Exploring the interface between a nanobody and DksA

The target is the bacterial RNA polymerase-binding transcription factor DksA: MSPLQLEYFRQQLLQWREDLVEESKQTIENLKDEVRDVGDEAERATRETENSLELRTRDRYRKLISKIDSTLKRVDSGDYGYCVDTGEEIGLDRLSARLTAERTLDAQERWEHLQKQMGD

The starting binder is a nanobody of 115 residues: QVQLVESGGGLVQAGGSLRLSCAASGFTVRSYPMYWYRQAPGKEREWVAAIRPGSGATEYADSVKGRFTISRDNAKNTVYLQMNSLKPEDTAVYYCYVEMFPDYWGQGTQVTVSA

Structure prediction before any mutation:
């Protein structure tokens, strides 16, 4: 990949990270606003379910932001755009179709197949 | 539970248009990169279009630039693919895809373009 292509993808990852941080704040605030009443035992059970949804939502955002940060480190180290399994170039189409891609599509399918053979 | 359901596929003559829909549940389409892929018989699945979270910036494969438009309606939690000037080589099963952890794919919708 050229330095210009690397900078293009760096900016896409940085913009996505920023957008995702802002969206996570808004999403969490909306979840809290929907679960603001305290009442009888039925409402408390509903609130506990919604608190669990909030925690899973926070965890989902954290994992994705962490994946973006890991990908940005690969941009900085010069490893971005090369398959971690084969060392082949991933290709611009694949990277445009998955900014955090670590493998060619074919290598990703092989890796996922091996994970299923391990019983999940 | 994350689910993606494509619709709007069908048979169309070359030069015609179709609009595909991808209804999403279990997540907010605004917050994640959303994509269309396609797979023709006997070929590898290929990327078609992307729409970025938040801003809604779009990108397209060279083979569809100027003919296809990806968009989304956040209120309906739905992503669209407007396909214009269709060619026989656009014949494929079209898949909706979301980049998250883990990734999710729709079941696909068939598009057939007759000569």
């Amino acid at each position: 990949m050229s330095p210009l292509q690397l900078e293009y993808f760096r900016q896409q990852l940085l913009q996505w990270r920023e957008d995702l941080v802002e969206e996570s704040k808004q999403t969490i605030e909306n979840l809290k606003d929907e679960v603001r009443d305290v009442g009888d035992e039925a409402e408390r059970a509903t609130r506990e379910t919604e608190n669990s949804l909030e925690l899973r939502t926070r965890d989902r955002y954290r994992k994705l932001i962490s994946k973006i940060d890991s990908t940005l480190k690969r941009v900085d180290s010069g490893d971005y755009g090369y398959c971690v399994d084969t060392g082949e170039e991933i290709g611009l189409d694949r990277l445009s179709a998955r900014l955090t891609a670590e493998r060619t599509l074919d290598a990703q399918e092989r890796w996922e197949h091996l994970q299923k053979q391990m019983g999940d | 539970q994350v689910q993606l359901v494509e619709s709007g596929g069908g048979l169309v003559q070359a030069g015609g248009s179709l609009r595909l829909s991808c209804a999403a549940s279990g997540f907010t389409v605004r917050s994640y990169p959303m994509y269309w892929y396609r797979q023709a018989p006997g070929k590898e699945r290929e990327w078609v279009a992307a729409i970025r979270p938040g801003s809604g910036a779009t990108e397209y494969a060279d083979s569809v630039k100027g003919r296809f438009t990806i968009s989304r309606d956040n209120a309906k939690n739905t992503v669209y693919l407007q396909m214009n000037s269709l060619k026989p080589e656009d014949t494929a099963v079209y898949y909706c895809y979301v980049e998250m952890f883990p990734d999710y794919w729709g079941q696909g919708t068939q598009v057939t373009v007759s000569a």

Residues are numbered sequentially along each chain, without an antibody numbering scheme. The site on DksA is mostly helical. One stretch runs from Tyr8 through Trp16 to the acidic Asp19 and Glu23, and another places Leu64 between Lys63 and Lys67. A third carries Asp93, Ser96 and Ala97 and leads into a loop of Arg98, Leu99 and Thr100.

Each mutant is built on the running best, initially the starting nanobody, and compared with it. All structures and binding effects here are computed estimates, untested by experiment.

How should the mutant combining proline 53 to alanine and glycine 54 to alanine rank against the running best in binding DksA?

Prediction: Below it. In the starting CDR2 loop, Pro53 rests against the target's Trp16 and Gly54 grazes its Asp19. The mutant has no reliably modeled pose, so its contacts are unknown. Proline and glycine both shape backbone turns, and the alanines may alter the loop, but their effects cannot be separated.

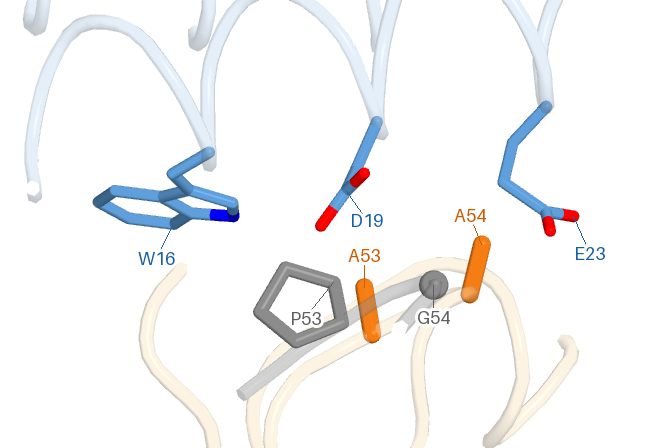
Proline 53 to alanine and glycine 54 to alanine, with old side chains gray, new ones orange, and the target's Trp16, Asp19 and Glu23 blue. These views use one predicted model apiece and draw its polar contacts as dashes; only those that persist from model to model count as bonds in the text.

Does arginine 30 to phenylalanine, together with tyrosine 35 to leucine, bring about stronger binding?

Prediction: No, binding is expected to weaken. Of these CDR1 residues, Arg30 has no consistent target contact, while Tyr35 lies against DksA's Ala97. The mutant cannot be placed with confidence. Leucine may cover that small residue less well than a flat ring does, although either replacement could be responsible.

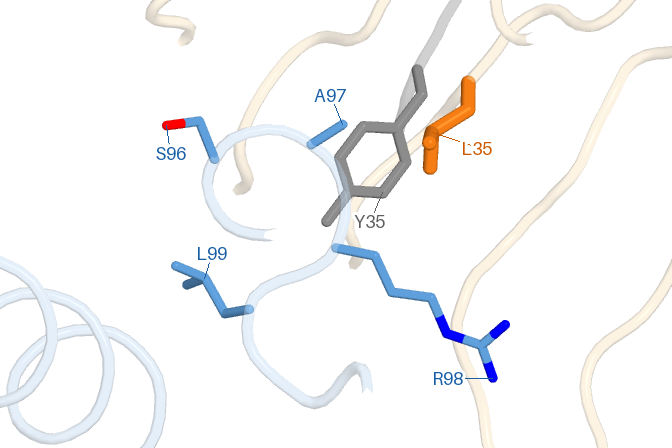
Tyrosine 35 to leucine, with the target's Ser96, Ala97, Arg98 and Leu99.

How does the tyrosine 97 to phenylalanine mutant stack up against the running best?

Prediction: Ahead of it, and the replacement is kept. Tyr97 in CDR3 hydrogen bonds to the target's Arg98. Without the hydroxyl, the ring packs against that arginine, as the binder's Tyr35 now does too. This packing may outweigh the costs: binder Glu59 loses a hydrogen bond to target Ser96, and binder Glu44 approaches the like charge of target Glu109.

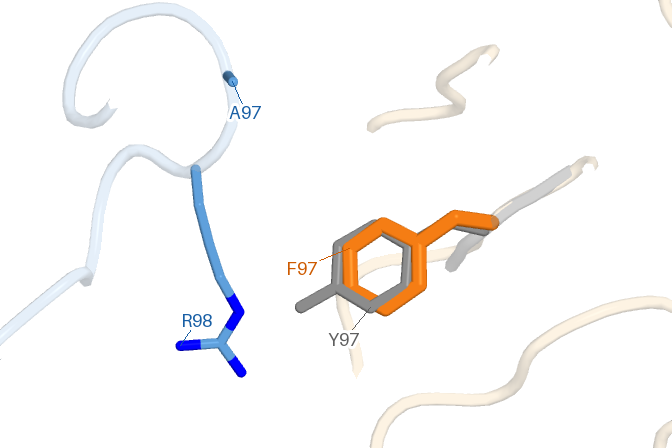
Tyrosine 97 to phenylalanine, beside the target's Ala97 and Arg98.

Does arginine 30 to tyrosine impair binding to DksA?

Prediction: Yes, modeled binding is severely impaired. The binder's Arg30 has no steady partner in this design, yet the tyrosine mutant lacks a dependable pose. The contacts do not explain the drop.

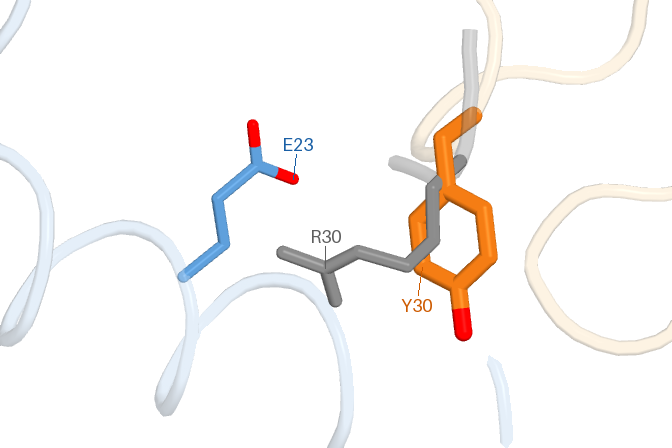
Arginine 30 to tyrosine, with the target's Glu23.

Where should the glycine 54 to leucine mutant rank against the running best?

Prediction: Far below it. The binder's Gly54 only brushes the target's Asp19, and no convincing complex emerges with leucine. The loop may need glycine's backbone freedom, or lack room for a side chain beside the aspartate. Either reading fits the earlier mutant with alanine here.

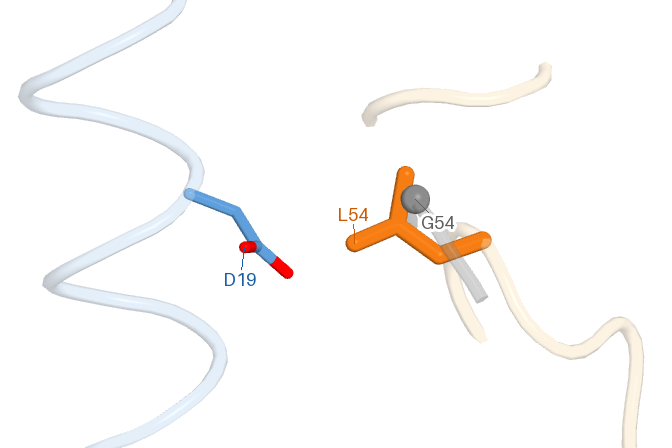
Glycine 54 to leucine, near the target's Asp19.

Does aspartate 103 to glycine make binding stronger than that of the running best?

Prediction: No, predicted binding weakens. Asp103 in CDR3 forms a salt bridge with the target's Arg98, and glycine has no charged side chain to offer. The mutant's placement is uncertain, but losing that pairing is a likely cause, perhaps along with a looser loop.

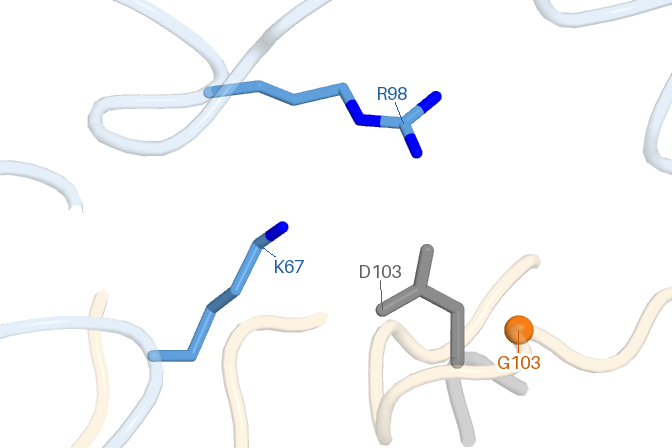
Aspartate 103 to glycine, with the target's Lys67 and Arg98.

How does phenylalanine 97 to arginine compare with the running best on binding?

Prediction: It comes out ahead, and Arg97 is carried forward. The ring's packing against target Arg98 gives way to a hydrogen bond with the backbone of target Ala97. Elsewhere, the backbone of binder Gly54 gains a hydrogen bond to target Asp19, binder Glu44 is no longer close to target Glu109, and binder Tyr35 loses contact with Arg98.

The new arginine sits near the positive charge of DksA's Arg98, which would normally be a concern. The added bonds and the relief of the acidic pairing may more than compensate.

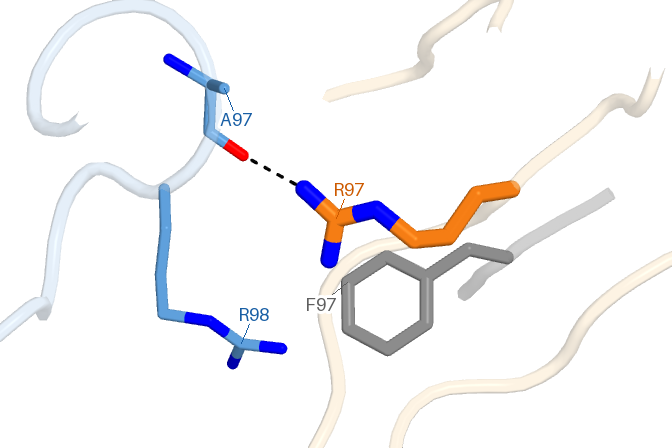
Phenylalanine 97 to arginine, beside the target's Ala97 and Arg98.

Do phenylalanine 101 to asparagine and aspartate 103 to tyrosine together impair binding?

Prediction: Yes, a large loss is expected. In CDR3, Phe101 makes only glancing contact with the target's Leu64, while Asp103 pairs with its Arg98. No trustworthy pose shows what the new residues do. Removing the salt bridge probably contributes, as with glycine at 103, but the asparagine's share is unknown.

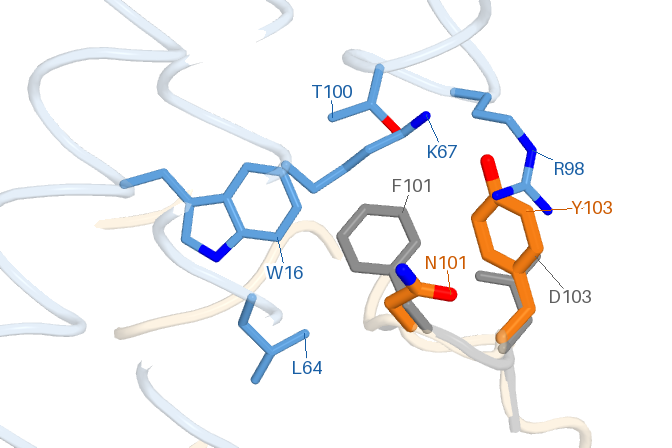
Phenylalanine 101 to asparagine and aspartate 103 to tyrosine, laid onto the earlier design's pose near the target's Leu64, Lys67 and Arg98.

How should the tyrosine 35 to tryptophan mutant be ranked against the running best?

Prediction: Far below it. The binder's Tyr35 sits against the target's Ala97, and with tryptophan the binding arrangement is unresolved. The double ring may be too bulky. Together with the earlier leucine-containing mutant, this suggests a space suited to tyrosine's shape.

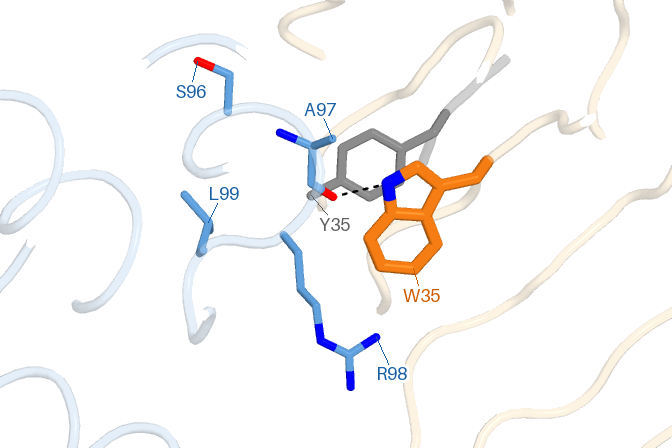
Tyrosine 35 to tryptophan, with the target's Ser96 through Leu99.

Does pairing proline 53 to valine with phenylalanine 101 to leucine bring about stronger binding?

Prediction: Yes, stronger binding is computed, and both replacements stay. Val53 keeps proline's contact with the target's Trp16 and adds its Gln15. Leu101 settles against the target's Leu64 and Lys67, where phenylalanine only skimmed Leu64. Hydrogen bonds from binder Tyr37 to the backbone of target Ala97, and from binder Gly54 to target Asp19, are lost. The branched side chains may fit well enough to offset this, though neither can be credited alone.

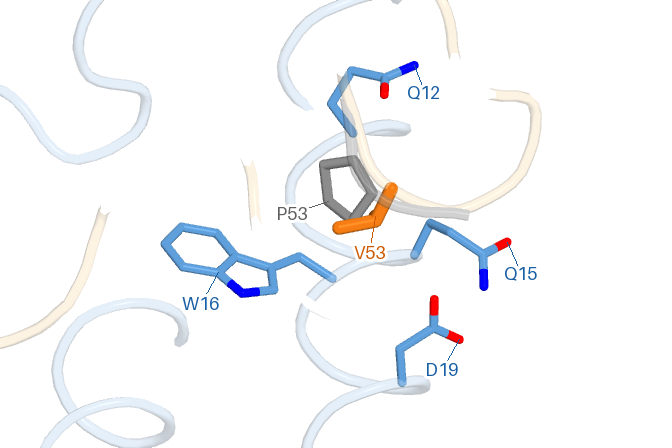
Proline 53 to valine, with the target's Gln12, Gln15, Trp16 and Asp19.

How does the arginine 52 to tyrosine mutant stack up against the running best?

Prediction: Ahead of it, so Tyr52 is retained. Both versions of this CDR2 residue lie against the target's Gln12, Ser96 and Leu99 and hydrogen bond to the Ser96 backbone. Arginine also hydrogen bonds to the target's Tyr8, whereas tyrosine packs against it.

Nearby, binder Ala57 gains contact with that same Tyr8, the backbone of binder Ser55 bonds to target Gln15, and binder Val53 trades Gln15 for target Asp19. Tyrosine plausibly suits this spot because it supplies an aromatic surface while still donating a hydrogen bond.

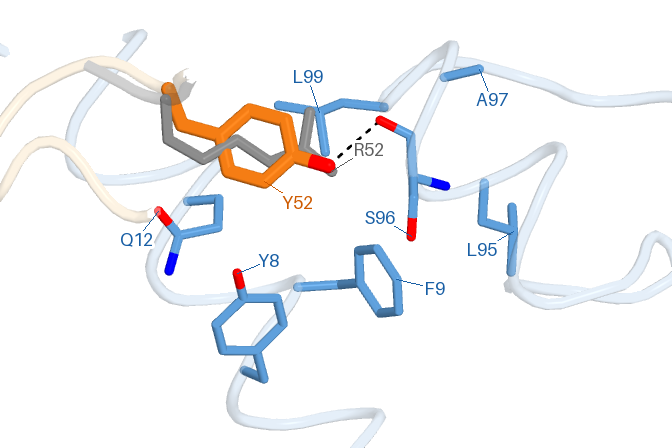
Arginine 52 to tyrosine, among target residues including Tyr8, Gln12, Ser96 and Leu99.

Does valine 53 to lysine, combined with aspartate 103 to tryptophan, impair binding?

Prediction: Yes, modeled binding suffers greatly. The binder's Val53 contacts the target's Trp16 and Asp19, and its Asp103 pairs with target Arg98. Lysine could in principle pair with Asp19, but there is no reliable pose to support that. The missing salt bridge is again a suspect, and lysine's own effect is not isolated.

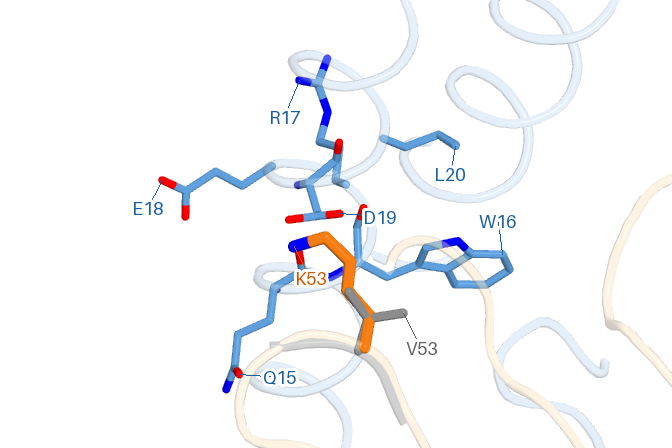
Valine 53 to lysine, laid onto the earlier design's pose beside the target's Gln15 through Leu20.

Where should the serine 55 to asparagine mutant rank against the running best?

Prediction: About level with it, and serine stays. Either residue hydrogen bonds to the target's Gln15 through its own backbone, which may be why the side chain matters little. New contacts of binder Tyr32 with target Glu23, and binder Val53 with target Gln15, bring no clear benefit.

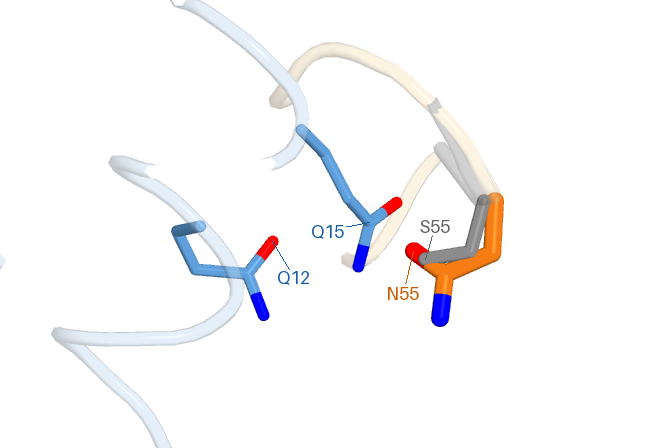
Serine 55 to asparagine, with the target's Gln12 and Gln15.

Does arginine 30 to tyrosine, made on the present running best, bring about stronger binding?

Prediction: No; expected binding roughly matches the running best, which keeps its arginine. The binder's Arg30 now forms a salt bridge with target Asp19, a residue tyrosine scarcely reaches. Added packing of binder Tyr32 against target Glu23, and binder Val53 against target Gln15, may compensate. The same replacement is very costly in the earlier design, so its effect appears to depend on the surrounding sequence.

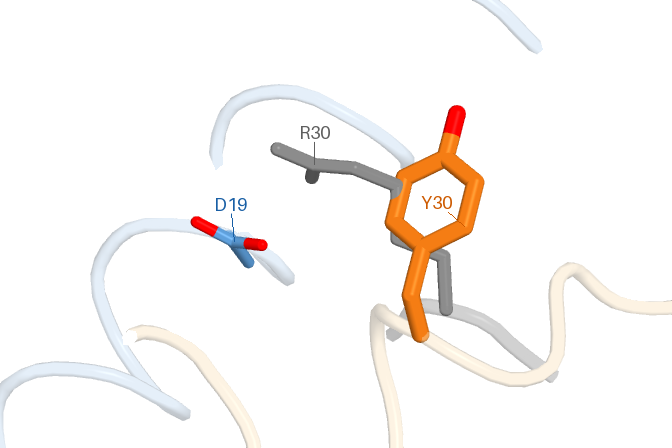
Arginine 30 to tyrosine, near the target's Asp19.

How does leucine 101 to aspartate compare with the running best on binding?

Prediction: Roughly level, and leucine remains. The binder's Leu101 touches the target's Lys63, Leu64 and Lys67. Aspartate keeps only Lys67 but adds a salt bridge to it, apparently an even trade of broader packing for charge pairing.

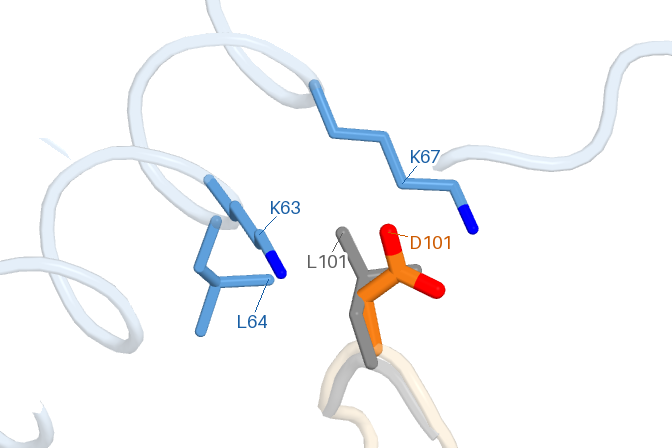
Leucine 101 to aspartate, with the target's Lys63, Leu64 and Lys67.

Does glutamate 99 to tryptophan impair binding to DksA?

Prediction: Yes, predicted binding falls sharply. Glu99 in CDR3 nestles against the target's Trp16, Arg98 and Leu99, hydrogen bonding to the backbone of Leu99 and Thr100 and to the Thr100 side chain. The mutant has no well-defined pose. A bulky indole cannot accept hydrogen bonds as a carboxylate does, so this network is probably lost.

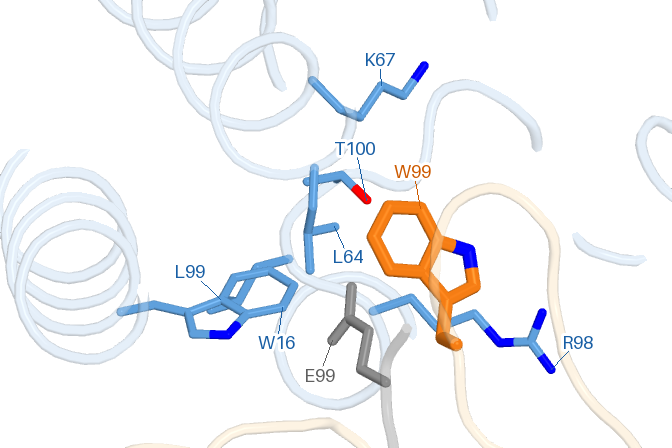
Glutamate 99 to tryptophan, among target residues including Trp16, Arg98, Leu99 and Thr100.

How should the proline 33 to leucine mutant be ranked against the running best?

Prediction: Far below it. Leucine preserves this CDR1 position's contact with the target's Trp16 and also reaches its Leu99. However, binder Glu99 loses its bond to the backbone of that leucine, binder Ser55 loses its bond to target Gln15, and binder Ala57 leaves target Tyr8. The larger residue may gain its contact by pushing other parts of the interface out of place.

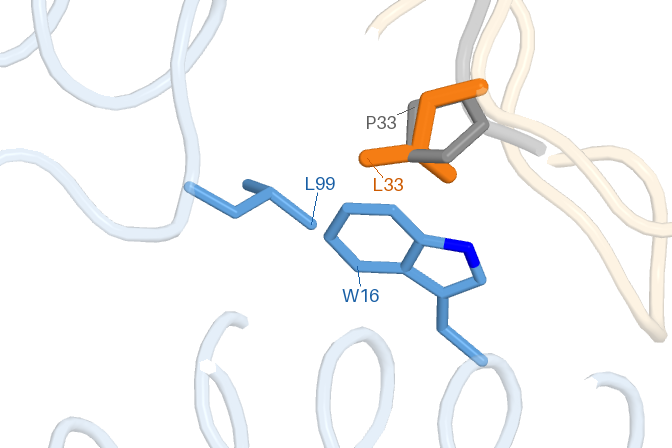
Proline 33 to leucine, with the target's Trp16 and Leu99.

The best design overall is the one reached with arginine 52 to tyrosine: QVQLVESGGGLVQAGGSLRLSCAASGFTVRSYPMYWYRQAPGKEREWVAAIYVGSGATEYADSVKGRFTISRDNAKNTVYLQMNSLKPEDTAVYYCRVEMLPDYWGQGTQVTVSA

It differs from the start at Tyr52, Val53, Arg97 and Leu101. Its predicted binding is far better, and its interface is modeled with confidence.

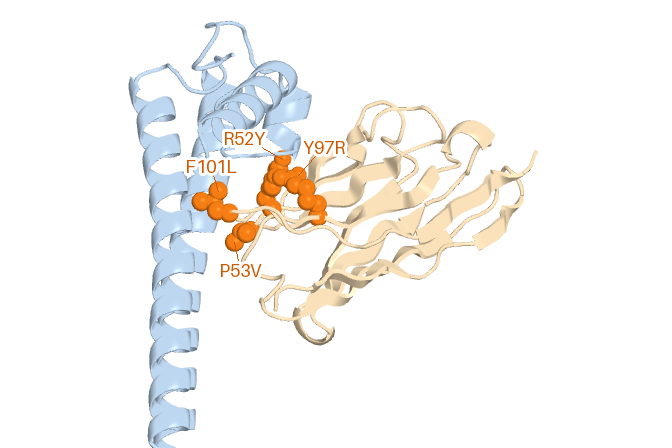
The whole final complex, with DksA pale blue, the nanobody pale orange, and side chains that differ from the start as orange spheres.

The predictions favor a binder that fits compact nonpolar side chains around DksA's Trp16, here Pro33 and Val53, and sets aromatic rings against the neighboring helical surface. The binder's Tyr35 and framework Trp47 cover target Ala97, while its Tyr52 spans target Tyr8, Gln12, Ser96 and Leu99. In CDR1, Ser31 and Tyr32 add hydrogen bonds to target Glu23.

Around the target's loop, they favor specific polar partners: binder Glu99 for the backbone and Thr100, binder Asp103 for Arg98, and binder Arg97 for the Ala97 backbone. There is more latitude elsewhere in the final nanobody, where position 101 takes leucine or aspartate, 55 takes serine or asparagine, and 30 takes arginine or tyrosine.

The predictions argue against extra bulk at binder positions 33, 35, 54 and 99, and against removing the acid at 103. They favor added packing where it leaves the hydrogen bonds and salt bridge to DksA's loop intact.